Substitutions in a nanobody against a UBP-type domain-containing protein

The target is a UBP-type domain-containing protein, possibly just one domain of it: MTQPRWRAEPVDGHQPVCTHQPGLPEPVSVAAATECEDCVREGTSWVHLRRCLACQHVGCCDSSPQRHATSHWQAATHPVVASAEPGERWAWCYADEVLLVPAS

The starting nanobody, numbered sequentially along its chain: QVQLQESGGGLVQAGGSLRLSCTTSGFTSKFINTSWFRQAPGEEREFVGAIDWIDGGTDYADSVKGRFTISRDNAKNTFYLQMNSLKTEDTAVYYCARLYFTRGGPDEYVWGQGTQVTVSS

Co-folded model of the target and the binder:
């Protein structure tokens, strides 16, 4: 398949509807993400890392004090973020509140 | 409220085997990742391995690769850590953790209380 894709998974039994799946890059393992660039610039810390699937920005998760991945979504309107943590192969659509996983 | 309970720890001679269990209760939402961690006295918590809920893909720390295997029994809502060829340096408290969905996305880990594994020479 020249363009593998993501599929939506239900959250809390809701029917999965995501309008932001077209154009997403292939699912990737992001073992190389080592820092939140905004945290480094600001001198703050992160708990988990997230990678924006529109522009590859790496931000910190919502358990982190600054929540840079959510701030990036709000500022740039890039609705889909993938986990950049080892052993994790999921993405999240902030706009539709939908979990995305590799289709196959 | 989701709760995890580890079991199966104990004292074992080096070269032996143990199987740890992690059972989830009070949960109706989908978990997307189950991980095992361990912590020896005076050390930071160390990643041991993980299993992806979607297709069962696994990842292991180099220190345990080839000796430890993660598996699941969906009917019992239970995950296992099979530990073979145990070494004294495997002595630690072992924790399971599961990642589940929240309003802000899959960003919540639930941790068990831990189970002690002691490997004697």
């Amino acid at each position: 398949m020249t363009q593998p894709r993501w599929r939506a998974e239900p959250v809390d039994g809701h029917q999965p509807v995501c309008t932001h799946q077209p154009g997403l890059p292939e699912p990737v393992s992001v073992a190389a993400a080592t820092e939140c660039e905004d945290c480094v610039r600001e001198g703050t810390s992160w708990v988990h890392l997230r990678r924006c699937l529109a522009c590859q920005h790496v931000g910190c998760c919502d358990s982190s004090p600054q929540r840079h991945a959510t701030s990036h979504w709000q500022a740039a309107t890039h609705p889909v973020v993938a986990s950049a943590e080892p052993g994790e192969r999921w993405a999240w659509c902030y706009a539709d509140e939908v979990l995305l996983v590799p289709a196959s | 409220q989701v709760q995890l309970q580890e079991s199966g720890g104990g004292l074992v001679q080096a070269g032996g085997s143990l199987r740890l269990s992690c059972t989830t209760s009070g949960f109706t939402s989908k978990f997307i990742n189950t991980s095992w961690f361990r912590q020896a006295p005076g050390e930071e918590r160390e990643f041991v391995g993980a299993i992806d809920w979607i297709d069962g893909g696994t990842d292991y720390a180099d220190s345990v690769k080839g000796r430890f295997t993660i598996s699941r029994d969906n009917a019992k809502n239970t995950f296992y850590l099979q530990m073979n060829s145990l070494k004294t340096e495997d002595t630690a408290v072992y924790y399971c953790a599961r990642l589940y969905f929240t309003r802000g996305g899959p960003d919540e880990y639930v941790w068990g209380q831990g189970t002690q594994v002691t490997v004697s020479s």

Every structure and binding outcome here is a computed prediction, not an experimental measurement.

The first mutant pairs the nanobody substitutions N33H and D107N, and it ranks worse than the starting design. Originally, N33 in CDR1 rests against target E88, while D107 in CDR3 forms a salt bridge with target R50, touches C61 and hydrogen bonds to D62 and S63. The mutant cannot be placed reliably on the target. Losing the charge opposite R50 is a plausible cause, though N33H may contribute. The starting sequence remains the working design.

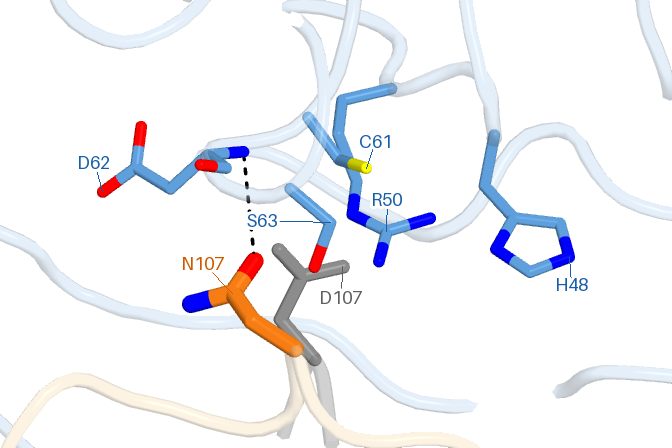
D107N, with the old side chain in gray, the new one in orange and target H48, R50, C61, D62 and S63 in blue. The close-ups each come from a single predicted structure, whose polar contacts are dashed; the text goes by what most predictions agree on, which may be fewer bonds.

G57R, in CDR2, is favored by the calculation and enters the working design. Glycine has no lasting contact, whereas arginine lies against target R89, and binder W53 gains a contact with target E9. Although both arginines are positive, their flat ends can stack, and the added packing may outweigh the repulsion.

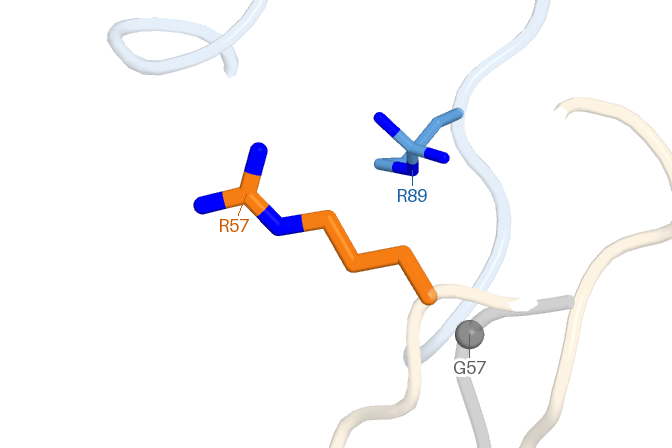
G57R beside target R89.

With I32P, F101S and Y109A together, predicted binding is far weaker. In the working design, I32 sits against target W90, F101 covers target V11 and L99, and Y109 touches target H48 while hydrogen bonding to E88. The mutant has no dependable binding mode. It probably gives up too much nonpolar surface, but the damage cannot be assigned to one substitution.

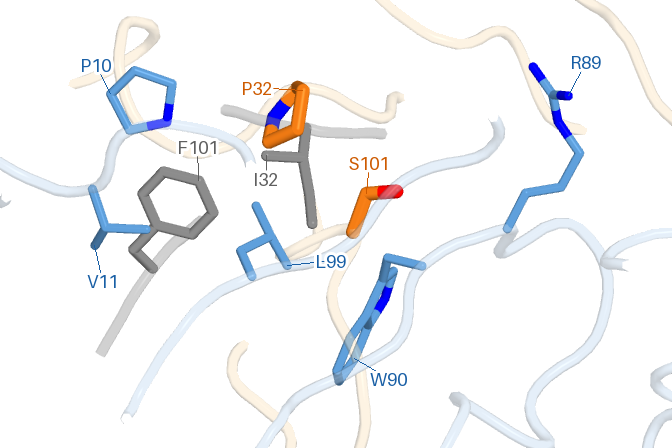
F101S and I32P, laid onto the earlier design's pose, with target P10, V11, R89, W90 and L99.

F101S alone also ranks far worse than the working design. Its placement is again uncertain, so this substitution is enough to unsettle the modelled complex. A small, polar serine presumably cannot replace the phenyl ring over the hydrophobic side chains of target V11 and L99.

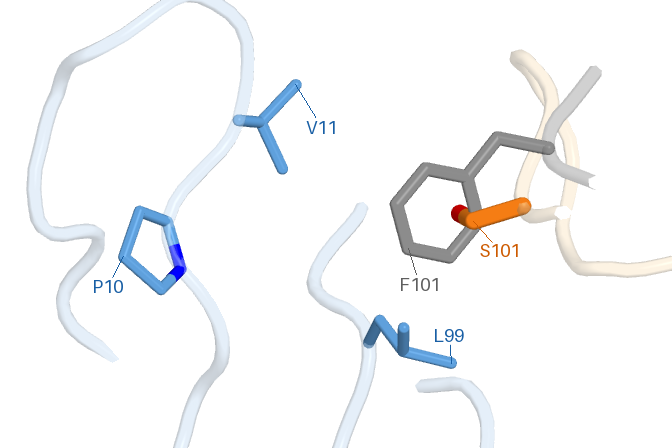
F101S with target P10, V11 and L99.

The CDR2 pair W53I and R57E is predicted to diminish binding. Isoleucine loses the contact that W53 makes with target E9. Glutamate at 57 still lies against target R89 but forms no salt bridge with it. Either change could be responsible, and an opposite charge near R89 does not guarantee a gain.

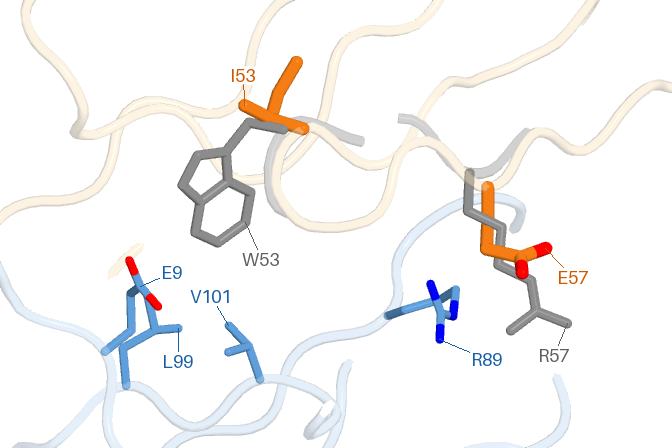
R57E and W53I with target E9, R89, L99 and V101.

Combining D55G with G105P ranks better, and both substitutions are carried forward. Binder D55 gives up its salt bridge to target R89, but binder D59 takes over that partner. In CDR3, G105 only grazes target W92, whereas proline packs against the ring. Binder K30 also gains packing on target E9 as W53 loses it. Proline may help by adding nonpolar surface and stiffening the loop, although its effect is not separated from that of D55G.

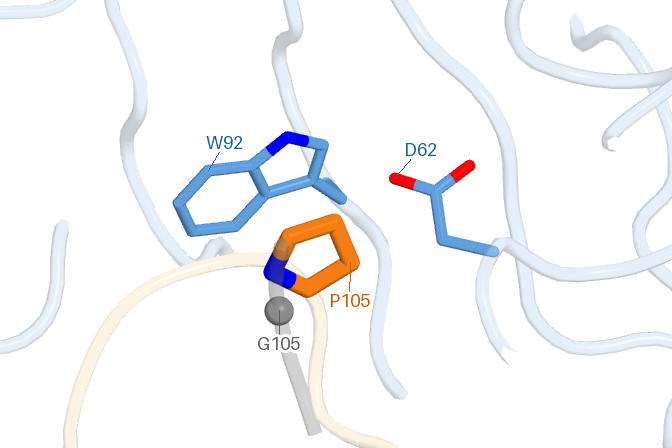
G105P with target D62 and W92.

A mutant carrying K30R, R57S and P105W is strongly disfavored by the calculation. Position 30 exchanges its salt bridge and packing with target E9 for a hydrogen bond to the backbone of target P10. Serine at 57 scarcely reaches target R89 and drops a hydrogen bond to the target S104 backbone. The tryptophan spreads across target R50, C61, V81, W92 and Y94, yet binder D59 loses its bridge to R89 and binder Y109 leaves target H48. The broad new contact apparently fails to repay these losses.

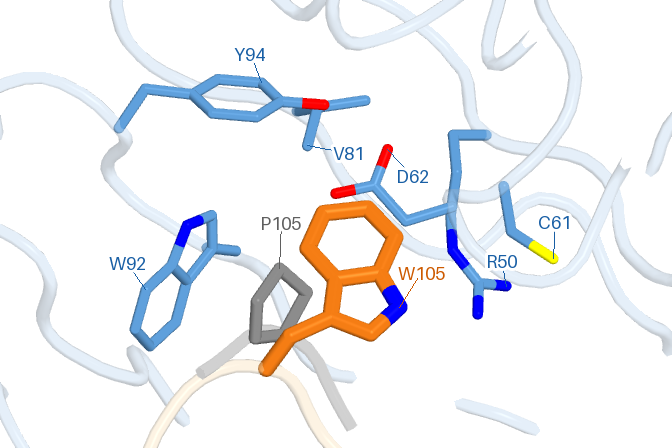
P105W among target R50, C61, D62, V81, W92 and Y94.

With T34S, T102S and D107E, predicted binding is stronger, and all three join the working design. Neither serine holds a contact with the target, and of the old threonines only T102 brushes it, at V11. Glutamate at 107 keeps the salt bridge to target R50, the packing on C61 and a hydrogen bond to S63. It loses a hydrogen bond to target H48 but now touches D62 and bonds to its backbone, despite their like charges. The longer reach may help, or the serines may act indirectly.

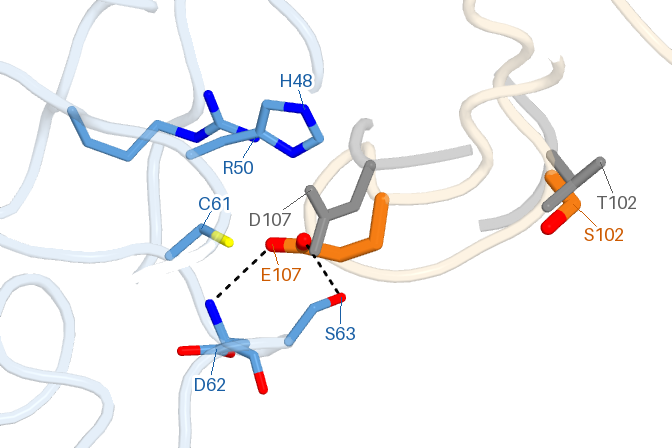
D107E and T102S with target H48, R50, C61, D62 and S63.

The combination of K30R, F101S and E108A ranks worse. Arginine at 30 keeps the hydrogen bond to the target P10 backbone but loses the salt bridge to E9. F101, which by now packs against target V11, W92 and L99, becomes a serine that hardly meets V11. Position 108 has no stable contact in either form. Given the earlier result for F101S alone, the missing ring probably contributes.

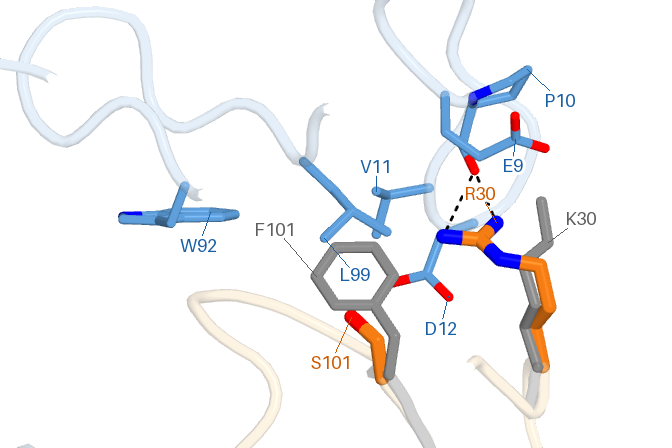
K30R and F101S with target E9, P10, V11, D12, W92 and L99.

Y100F leaves predicted binding about the same and is not adopted. Neither ring makes a persistent contact with the target, so the hydroxyl appears dispensable, even right beside binder F101.

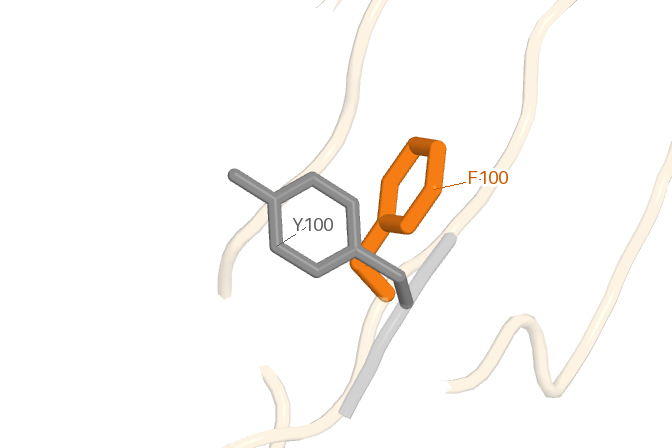
Y100F, with no target residue near enough to draw.

The mutant with D52N, P106N and Y109R is disfavored by the calculation. Position 52 moves from a marginal contact to packing on target R89. Replacing P106 trades packing on target W90 and W92, and a backbone hydrogen bond to R50, for a contact with D62. Arginine at 109 stays against target H48 and forms a salt bridge with E88, but lacks the tyrosine's hydrogen bond to R50. One reading is that new polar contacts cannot compensate for the proline's fit against the tryptophans.

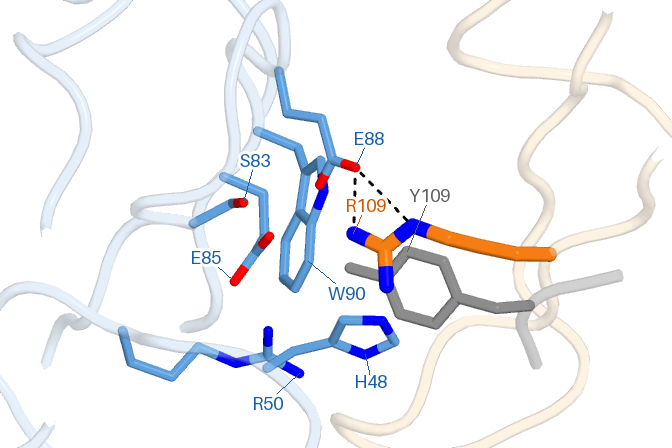
Y109R with target H48, R50, S83, E85, E88 and W90.

T58V with E107L is predicted to diminish binding. T58 has only a glancing contact with target R89 to lose. Leucine at 107, however, abandons the network with target R50, C61, D62 and S63 and settles on W90. The nanobody shifts, and binder K30, I32 and N33 lose packing contacts. As with D107N, this suggests that position 107 needs an acid, though neither substitution is tested alone.

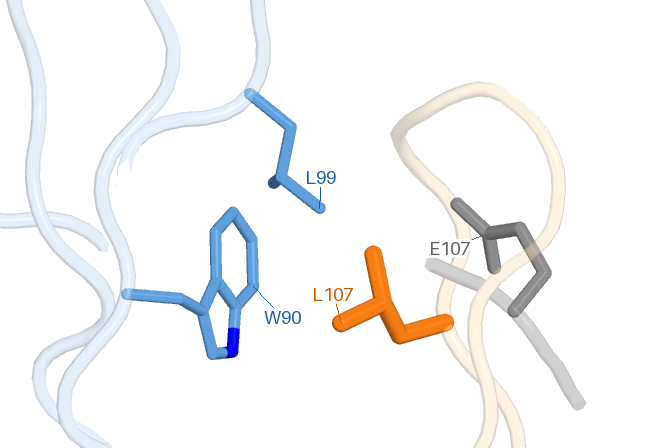
E107L with target W90 and L99, the old binder laid onto the new pose.

On its own, E108A ranks worse. Neither glutamate nor alanine steadily touches the target, so direct contacts do not explain the result. Packing nearby does rearrange: binder F101 and P106 both leave target W92, while binder P105 picks up target W90. E108 may therefore help to hold CDR3 in shape.

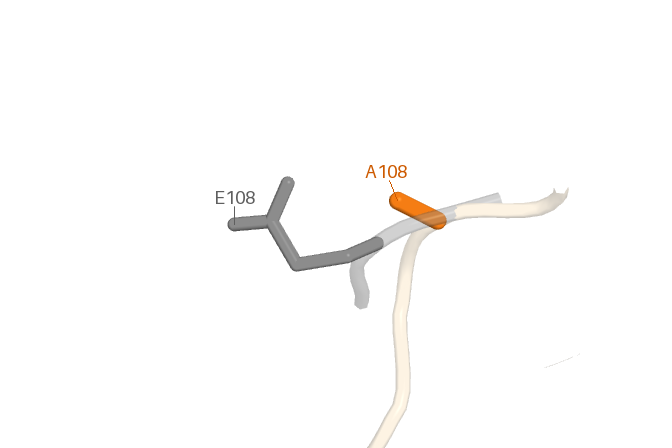
E108A, with no target residue close enough to be shown.

When the nanobody carries L99D and Y109L, predicted binding is far weaker. Binder L99 normally lies on target W90, and Y109 packs against target H48 and E88 while hydrogen bonding to R50 and E88. No trustworthy pose emerges for the mutant. Aspartate would put a charge against an aromatic surface, and leucine cannot supply tyrosine's hydrogen bonds, so either could be costly.

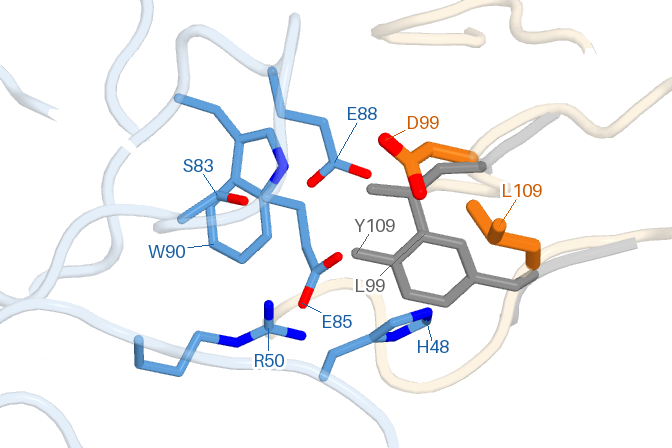
Y109L and L99D with target H48, R50, S83, E85, E88 and W90.

R57S together with E107D ranks about level with the working design, which is kept. Serine gives up the contacts with target R89 and S104, while aspartate retains the salt bridge to target R50 and contacts with C61 and S63. Unless the two effects cancel, either acid serves at 107, and R57 matters less in this background than when it was introduced.

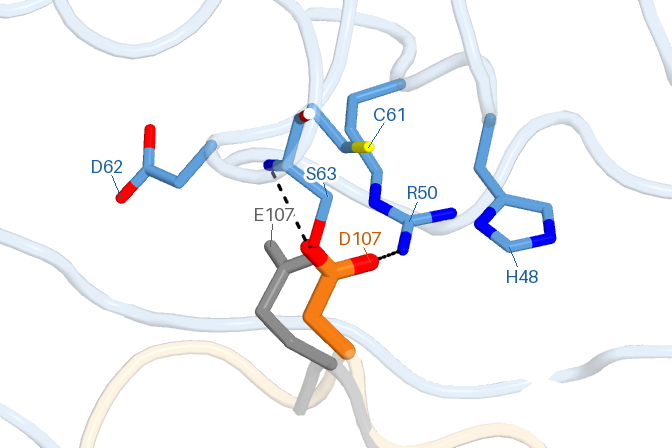
E107D with target H48, R50, C61, D62 and S63.

F101R is disfavored by the calculation. Arginine still touches target L99 and forms a salt bridge with E9, but it leaves V11 and W92. Binder K30 also loses its packing on E9 and its hydrogen bond to target P10. Taken with F101S, this suggests that the site rewards hydrophobic coverage, which even a long side chain with a charged partner does not replace.

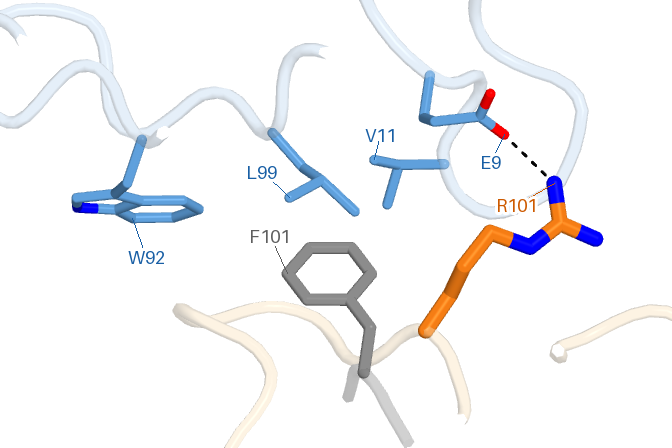
F101R with target E9, V11, W92 and L99.

P105E makes little difference to predicted binding, and proline stays. Glutamate keeps the contact with target W92, adds W90 and bridges to R50, but it also lies near the negative charge of target D62. Binder F101 and P106 lose their packing on W92, so gains and losses may roughly balance.

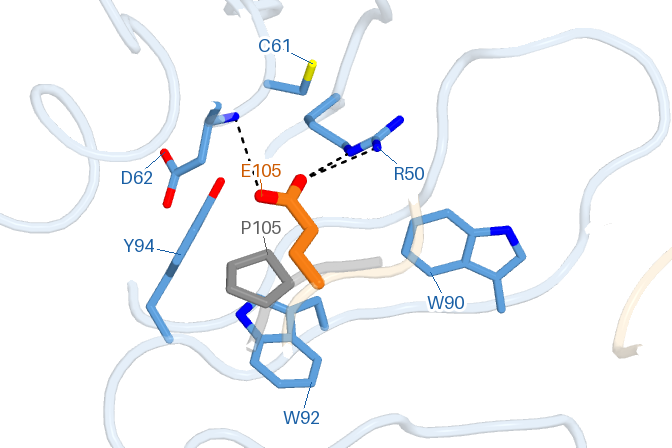
P105E with target R50, C61, D62, W90, W92 and Y94.

The mutant with T58E, P105W and E107W ranks worse. Position 58 remains at the fringe of target R89. Both new tryptophans lie against target W90 and W92, and the one at 107 also reaches target L99, but the polar network around target R50 and S63 is gone and the nanobody moves. The resemblance to the E107L mutant suggests that extra hydrophobic contact is a poor exchange for the acid.

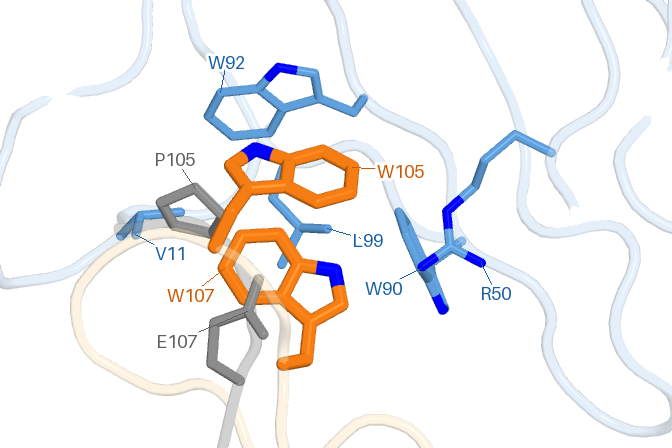
E107W and P105W with target V11, R50, W90, W92 and L99, the old binder laid onto the new pose.

With D59E, G104A and P105M, the ranking is essentially unchanged, and none is carried forward. Glutamate at 59 preserves the salt bridge to target R89 and adds packing on G87 and R89. Alanine at 104, like glycine, only skims target W92. Methionine extends the contact at 105 from target W92 to W90 and Y94. These additions may be offset by the packing that binder R57 loses on R89 and binder P106 loses on W92.

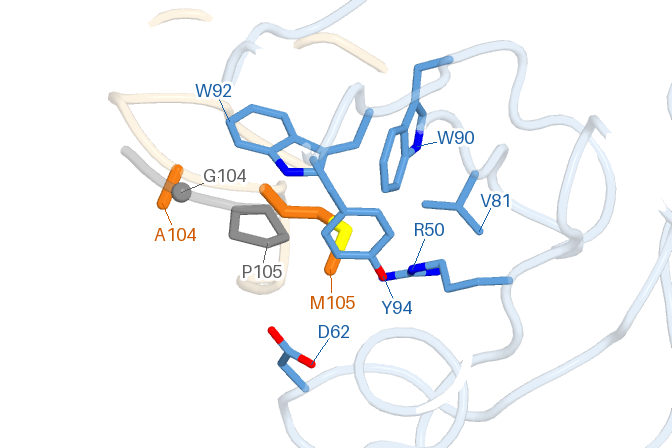
P105M and G104A with target R50, D62, V81, W90, W92 and Y94.

The best design overall carries T34S, D55G, G57R, T102S, G105P and D107E. It ranks far better than the start, and its interface is predicted with confidence. Its sequence is: QVQLQESGGGLVQAGGSLRLSCTTSGFTSKFINSSWFRQAPGEEREFVGAIDWIGGRTDYADSVKGRFTISRDNAKNTFYLQMNSLKTEDTAVYYCARLYFSRGPPEEYVWGQGTQVTVSS

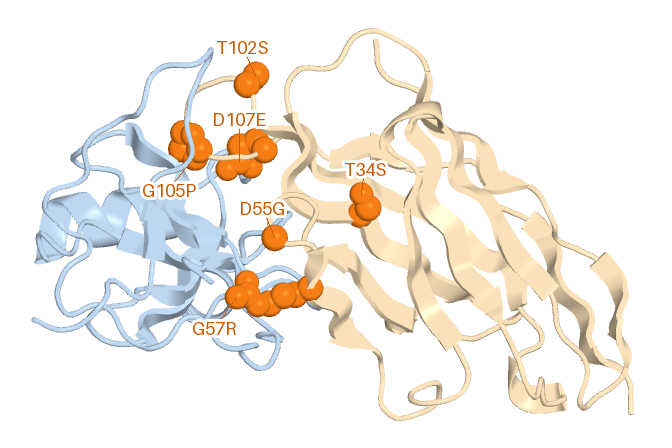
The whole final complex, with the target in pale blue, the binder in pale orange and side chains that differ from the start as orange spheres.

The predictions favor a binder whose CDR3 covers the target's hydrophobic surface and engages the polar site next to it. The clearest preference is for phenylalanine at binder 101, over target V11, W92 and L99. Binder I32, L99 and P106 add nonpolar packing on target W90. Position 107 does best with an acid, either aspartate or glutamate, facing target R50 and S63, and tyrosine at 109 links target H48, R50 and E88. Apart from F101, these preferences rest on mutants with several substitutions.

Around that core, the calculation favors designs with lysine at binder 30 opposite target E9 and an acid at 59 opposite target R89. Arginine at 57 improves on glycine but later appears replaceable. Position 105 accepts proline, methionine or glutamate against target W92, whereas both mutants with tryptophan there rank worse. The predictions argue against making 101 small or charged, trading the acid at 107 for a neutral or hydrophobic side chain, and trimming E108 to alanine, even though it has no stable contact with the target.